Researcher: The target is the chemotaxis protein CheW from a Spirochaetota bacterium: MSQRINSATIEKEENLKQIIGFKIKDEEYGLEILKVNEVIRIKEITKLPKAPDFVKGVINLRGDVIPIIDLREKFGIPGDKYSETKRVIIVEVEGRSMGIIVDSVSHVIRIAESQIDTSPFLGGISKEYISGVIKFDERLIVLLNIDKILTTEEKIEMDKIQYSNTKN

The starting design is a 64-residue minibinder: NEEEIKKMEEELERLRKRYQEFKRNFKERAKKFKDEKEYREKYRILPEYKENYLNMAIEILEMQ

Backbone model:
């Protein structure tokens, strides 16, 4: 990694965004790392009866109960089962921690705001949770707005899951 | 191999603890900052530590 120009170049180009990429099936998505707390591997998710379909269950992360969501259900992606070794991105949304189960995770990249193409989503039928598309090297990354992936009602359901185990 | 993975996991735990320490200090100081310039400078420092932590975790996952 070249150290001569990293900090100066970033500051001169202003507000570079740091994006972590991940795959679900054959498509790559991205999140700003400001919303990401950690990336982990887990072996087992505790299933919850009567949970919404997009909720795979919960895990215990250092004493906190973290709900795990499946974006395949939210995006309508036909899916095979995930492997027994599951990768999870832990995010924070409006003070809520939740995990996103994914197929793979890519290293953090740094991109300029101008690299985010929002034109495909401005005048058509677009999803509120898609912020734009990033072209980085040979990759096409769908940038997600994690705050908008769940509806208000779904966020309330997630609070109920955490509320029972996140008290002091 | 297995010894190298174990060494990397130990270093990842050190980075996690350091990141959590910076996160707590940042959260405490954010309550005192009303100046956007000071907030942006602290925010930029925090993302650099977070990026390093996340990339190490990803490399460990790739080795497994």
């Amino acid at each position: 990694m070249s150290q001569r120009i990293n900090s100066a170049t970033i500051e001169k180009e202003e507000n570079l965004k740091q994006i972590i990429g991940f795959k679900i099936k054959d498509e790559e998505y991205g999140l700003e790392i400001l919303k990401v707390n950690e990336v982990i591997r887990i072996k087992e998710i505790t299933k919850l009866p009567k949970a919404p379909d997009f909720v795979k269950g919960v895990i215990n992360l250092r004493g906190d109960v973290i709900p795990i969501i499946d974006l395949r259900e939210k995006f309508g992606i036909p899916g095979d089962k995930y492997s027994e070794t599951k990768r999870v991105i832990i995010v924070e949304v409006e003070g809520r921690s939740m995990g996103i189960i994914v197929d793979s995770v890519s290293h953090v990249i740094r991109i300029a705001e101008s690299q985010i193409d929002t034109s495909p989503f401005l005048g058509g039928i677009s999803k509120e949770y898609i912020s734009g598309v990033i072209k980085f090297d040979e990759r096409l990354i769908v940038l997600l707005n994690i705050d908008k992936i769940l509806t208000t009602e779904e966020k309330i359901e997630m609070d109920k899951i955490q509320y029972s185990n996140t008290k002091n | 191999n297995e010894e190298e993975i174990k060494k990397m996991e130990e270093e990842l735990e050190r980075l996690r603890k350091r990141y959590q320490e910076f996160k707590r200090n940042f959260k405490e100081r954010a309550k005192k900052f009303k100046d956007e310039k000071e907030y942006r400078e602290k925010y930029r420092i925090l993302p650099e530590y977070k990026e390093n932590y996340l990339n190490m975790a990803i490399e460990i996952l790739e080795m497994q």

Where do they meet?

Modeller: Mostly along the binder's second helix, which lies across target strands carrying Gln18, Ile20, Asn37 to Arg41, Arg87, Val105, Ser106 and Arg110. The target also contributes helical Ile33 and Leu34, and loop residues Val36, Arg62, His107 and Val108. All structures and binding outcomes here are computed, not measured. Each variant is compared with the parent sequence, meaning the best design so far.

Researcher: The binder's Lys37, in the second helix, has no steady contact with the target. How would you categorise arginine in its place?

Modeller: Affinity-neutral, by prediction. Arginine finds no lasting partner either, so the parent sequence stays.

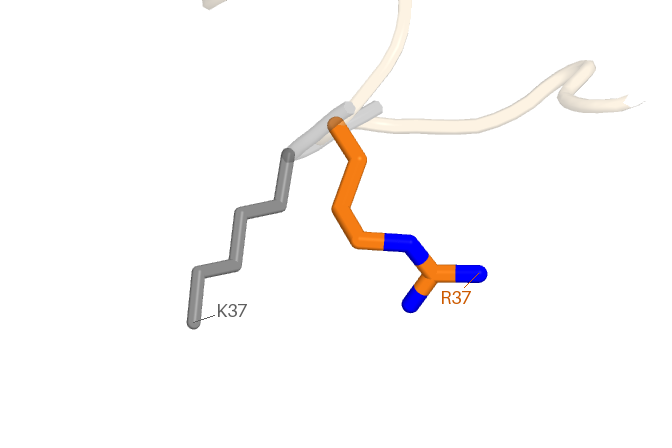
Arginine in place of binder Lys37, with no target residue near enough to draw; close-ups show the old side chain gray, the new one orange and target residues blue. Dashes in these pictures mark polar contacts in a single prediction; the text follows the consensus of the predictions, so the two can differ.

Researcher: Ala57, in the same binder helix, just grazes the target's Val39. Does glutamine there reduce affinity?

Modeller: No, predicted affinity seems steady. Glutamine rests against the target's Glu38 and Val39 and hydrogen-bonds to the Val39 backbone, while binder Ile58 loses touch with target Ser106. Gain and loss may cancel, and alanine stays.

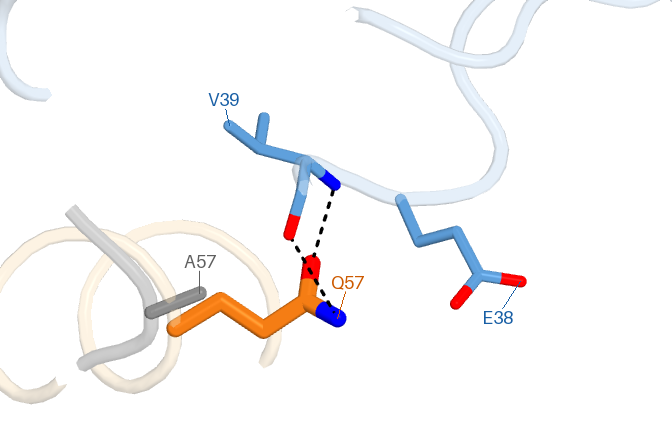
Glutamine in place of binder Ala57, with target Glu38 and Val39.

Researcher: Pro47, also in the second helix, lightly brushes the target's Gln18 and Ile33. Does methionine in its place weaken the interaction?

Modeller: No, the predicted interaction tightens greatly. Met47 packs against the target's Ile33 and Leu34, and its backbone hydrogen-bonds to Gln18, though binder Arg16 stops leaning on target Arg62. The longer, flexible side chain probably covers nonpolar surface that proline could hardly reach. Removing proline also restores a backbone NH, which may suit the helix. This variant becomes the parent sequence.

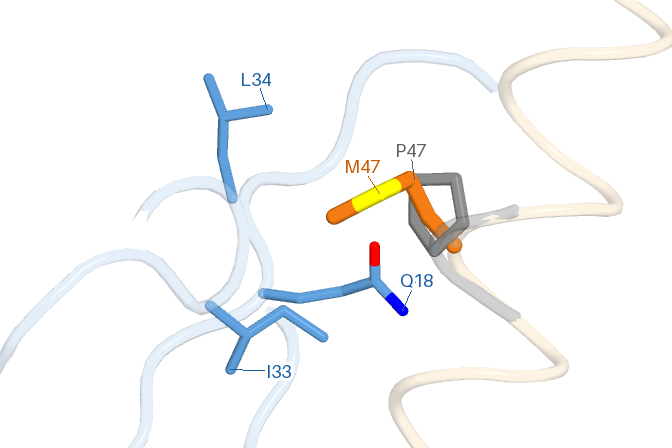
Methionine in place of binder Pro47, with target Gln18, Ile33 and Leu34.

Researcher: With Met47 present, binder Lys37 still has no regular partner. How does arginine there change affinity now?

Modeller: It probably leaves predicted affinity unchanged. Arg37 makes no steady contact. Elsewhere, binder Arg16 returns to target Arg62 and binder Leu61 slips off target Arg87, with no apparent net effect. Lysine stays.

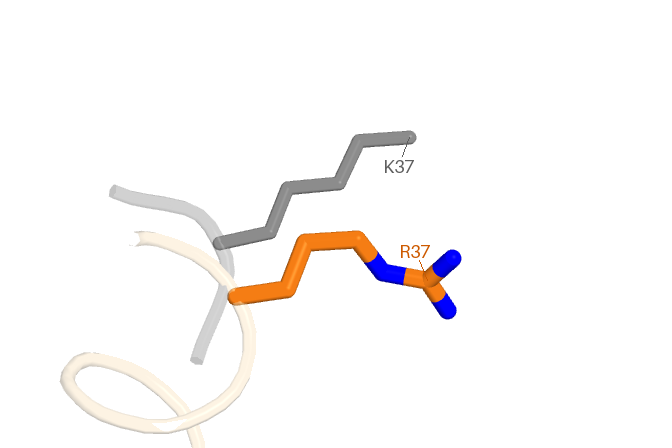
Arginine in place of binder Lys37, with no target residue within drawing range.

Researcher: The binder's Tyr53, in the second helix, lies against target Glu38. Is phenylalanine in its place deleterious to binding?

Modeller: No, it is predicted to be neutral. The ring still lies on Glu38, suggesting that the hydroxyl adds little in this parent sequence. Binder Leu61 loses its packing with target Val39 and Arg87. The change is not kept.

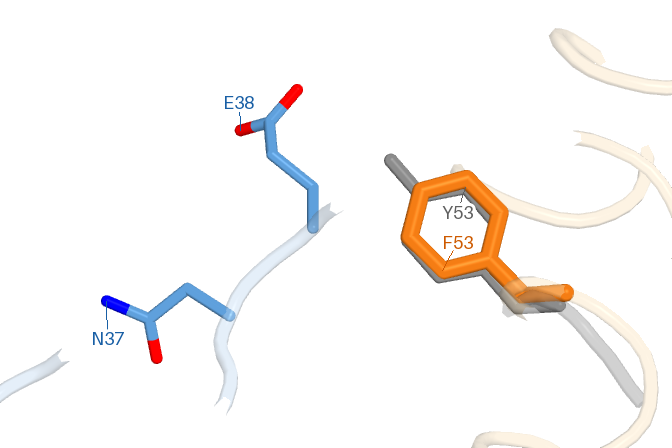
Phenylalanine in place of binder Tyr53, with target Asn37 and Glu38.

Researcher: Glu62, near the end of that binder helix, only skims the target's Val105 and His107. Which category does aspartate there fall into?

Modeller: Affinity-neutral in the prediction. The shorter acid skims the same residues, and binder Arg16 again meets target Arg62. Side-chain length seems to matter little at this edge of the site, and glutamate stays.

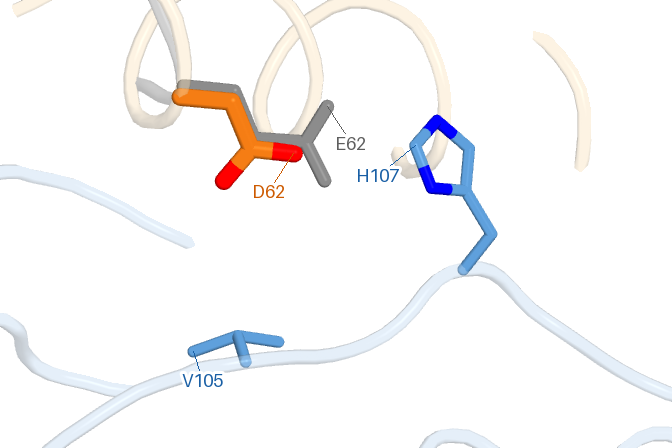
Aspartate in place of binder Glu62, with target Val105 and His107.

Researcher: Binder Ile58, in the second helix, sits against the target's Ile20, Val105, Ser106 and His107. Does phenylalanine in its place reduce affinity?

Modeller: Yes, predicted affinity decreases. The ring keeps Val105, Ser106 and His107 but loses Ile20. I infer that compact, branched isoleucine fits this nonpolar spot better than a broad, flat ring does. Ile58 stays.

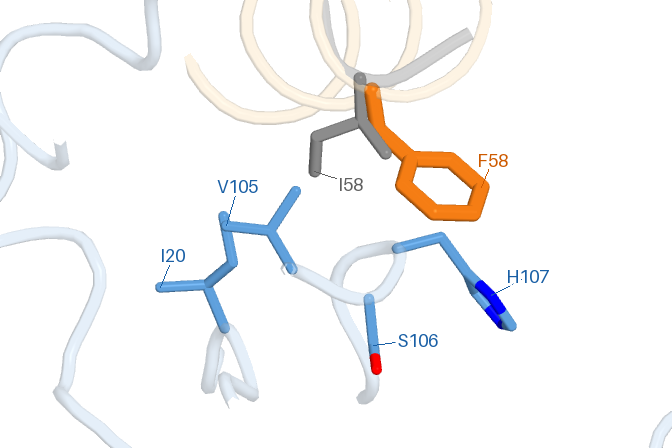
Phenylalanine in place of binder Ile58, with target Ile20, Val105, Ser106 and His107.

Researcher: A turn further on, binder Leu61 packs against target Val39, Ile40, Arg41 and Arg87, and its backbone hydrogen-bonds to Arg87. Does phenylalanine there weaken the interaction?

Modeller: No, the modelled interaction is essentially unaffected. The ring touches the same residues, although the hydrogen bond goes. Binder Leu54 picks up target Val108, and binder Arg16 picks up target Arg62. There seems to be room for a ring of this size, but no benefit, so leucine stays.

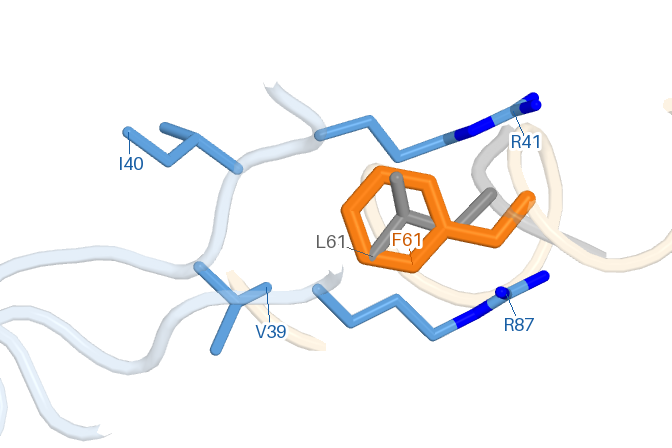
Phenylalanine in place of binder Leu61, with target Val39, Ile40, Arg41 and Arg87.

Researcher: Asn55, in the binder's second helix, contacts the target's His107 and Val108 and hydrogen-bonds to the Val108 backbone. How does leucine in its place change affinity?

Modeller: It probably lowers it, and the predicted drop is large. Leucine still touches Val108, but loses His107 and cannot make the hydrogen bond. The effects spread: binder Met47 loses its bond to Gln18 and its packing on Ile33, and binder Ile58 leaves His107, while Arg16 regains target Arg62. The asparagine amide likely holds the helix in register by pairing with the target backbone, which a hydrocarbon of similar size cannot do. Asn55 stays.

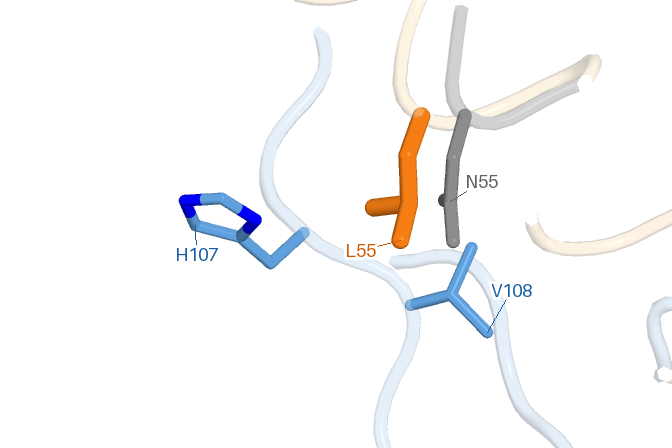
Leucine in place of binder Asn55, with target His107 and Val108.

Researcher: Binder Met47 covers the target's Ile33 and Leu34, with its backbone bonded to Gln18. Is phenylalanine in its place deleterious?

Modeller: Yes, it is predicted to be deleterious. Phenylalanine keeps all those contacts, so they don't explain the result. Perhaps methionine moulds to the surface better than a rigid ring. Met47 stays.

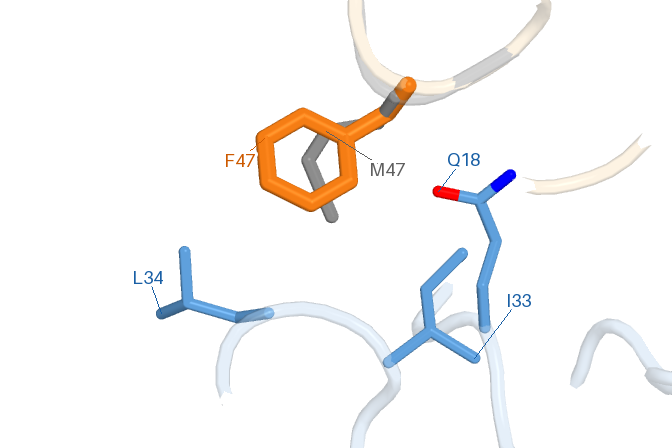
Phenylalanine in place of binder Met47, with target Gln18, Ile33 and Leu34.

Researcher: In the binder's first helix, Arg16 sits close to the like charge of target Arg62. How would you categorise lysine in place of Arg16?

Modeller: Affinity-enhancing, by prediction. Lys16 is still near Arg62, but it forms a salt bridge with target Glu38. Binder Tyr53 moves from Glu38 to target Asn37, packing against it and hydrogen-bonding to its backbone. Since the positive charge is retained, the gain probably comes from where it now sits, along with the tyrosine's new hold. This variant becomes the parent sequence, carrying Lys16 and Met47.

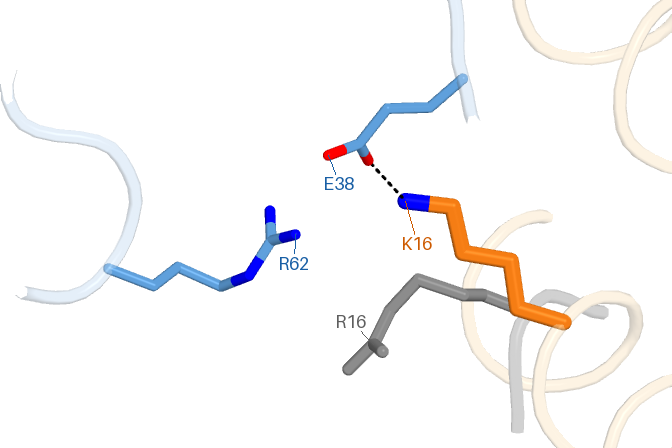
Lysine in place of binder Arg16, with target Glu38 and Arg62.

Researcher: Binder Glu59, in the second helix, rests on target His107. Does threonine there reduce affinity?

Modeller: No, computed affinity seems steady. Threonine trades that packing for a hydrogen bond to His107, apparently an even exchange. Glu59 stays.

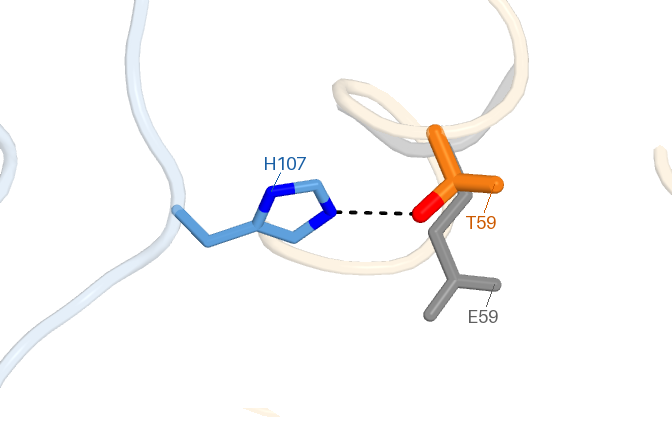
Threonine in place of binder Glu59, with target His107.

Researcher: In this parent sequence, binder Lys37 still lacks a steady target contact. Does arginine in its place weaken the interaction?

Modeller: No, the predicted interaction is essentially unaffected. This time arginine reaches the target's Ile10, and binder Glu48 gains a salt bridge with target Arg110. Neither brings a clear benefit, so lysine stays.

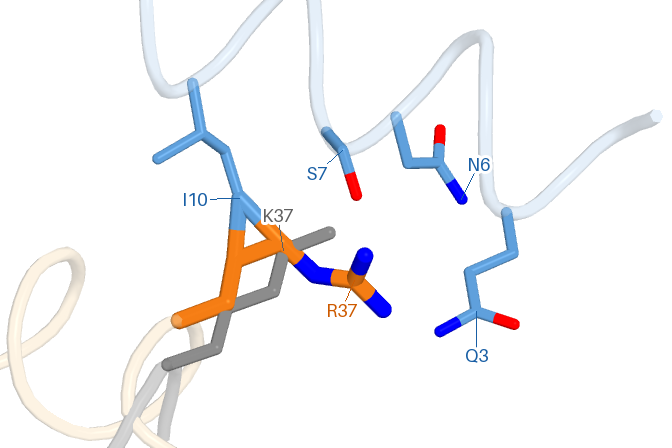
Arginine in place of binder Lys37, with target Gln3, Asn6, Ser7 and Ile10.

Researcher: Glu48 itself, in the binder's second helix, makes only glancing contact with target Gln18 and Arg110. How does aspartate there change affinity?

Modeller: It probably leaves it unchanged, going by the prediction. Asp48 forms a salt bridge with Arg110, but that arginine already pairs with binder Glu51, so another acid may have little to add. Glu48 stays.

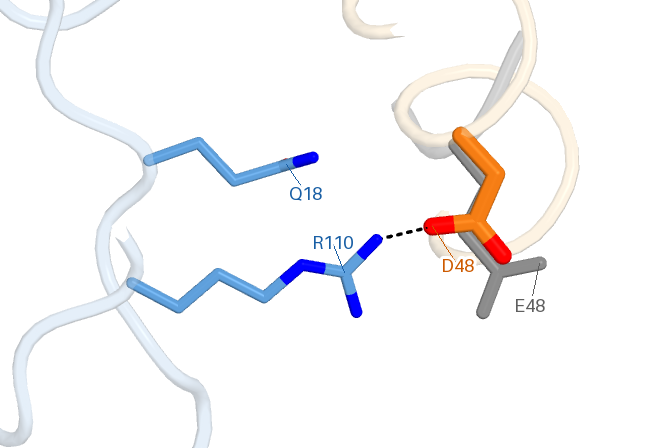
Aspartate in place of binder Glu48, with target Gln18 and Arg110.

Researcher: Binder Leu61 now packs against the target's Val39, Ile40 and Arg41. Is tryptophan in its place deleterious?

Modeller: Yes, binding is predicted to suffer. Tryptophan keeps those contacts and extends to target Arg87 and Val105, but binder Ile58 loses target Ser106. Phenylalanine was tolerated here in the earlier parent sequence, so the larger double ring may exceed the available room and nudge the helix. Leu61 stays.

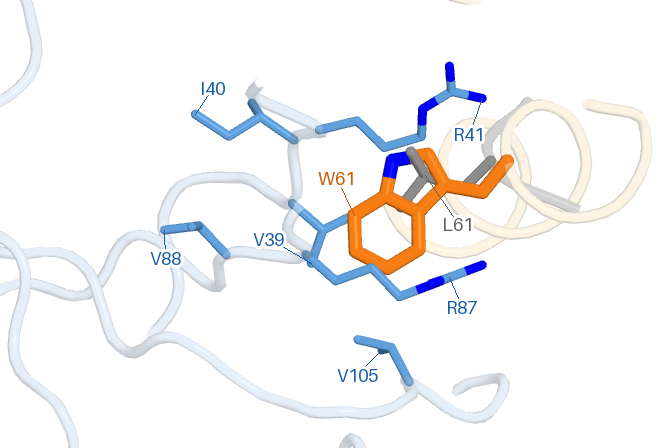
Tryptophan in place of binder Leu61, with target Val39, Ile40, Arg41, Arg87, Val88 and Val105.

Researcher: Gln20, in the binder's first helix, has no lasting contact with the target. Where does methionine in its place fall?

Modeller: It is predicted to be affinity-neutral. Methionine doesn't engage the target either, and the change is not kept.

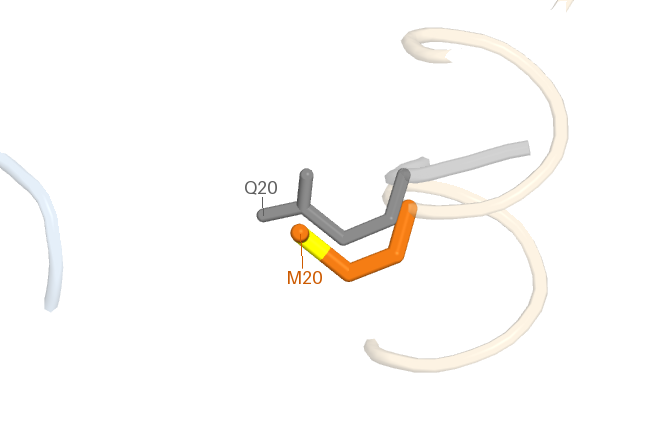
Methionine in place of binder Gln20, with no target residue close enough to show.

Researcher: Which design comes out best overall?

Modeller: The one with methionine in place of Pro47 and lysine in place of Arg16: NEEEIKKMEEELERLKKRYQEFKRNFKERAKKFKDEKEYREKYRILMEYKENYLNMAIEILEMQ

It is predicted to bind far better than the starting design, and its modelled interface is a confident one.

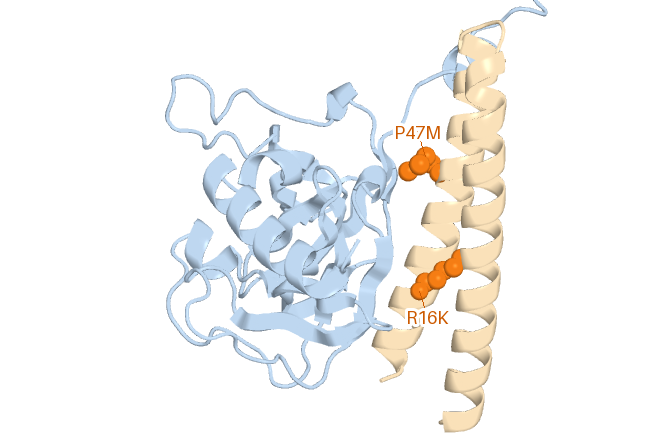
The final complex, with the target pale blue, the binder pale orange and the changed side chains, Lys16 and Met47, as orange spheres.

Researcher: What does this target want from a binder?

Modeller: The predictions favor a helix with well-fitted nonpolar side chains: flexible methionine at 47 against the target's Ile33 and Leu34, branched isoleucine at 58 reaching Ile20 and Val105, and leucine or phenylalanine at 61 over Val39 to Arg41. Among polar residues, they favor asparagine at 55, bonded to the target's Val108 backbone, and lysine at 16, paired with target Glu38.

Binder Lys50 also bonds to the backbone of target Ile33, Leu34 and Val36, Glu51 engages Gln18 and Arg110, and Leu54 packs on Ile33, Val36 and Glu38. None of these binder residues is varied, so their importance is inferred from contacts alone.

The predictions argue against proline at 47, phenylalanine at 47 or 58, tryptophan at 61 and, most strongly among the rejected changes, leucine at 55. The changes at binder positions 20, 37, 48, 53, 57, 59 and 62 make little predicted difference, even where they add a hydrogen bond or salt bridge. On this surface, close fit and well-placed polar groups appear to count for more than extra bulk or extra contacts.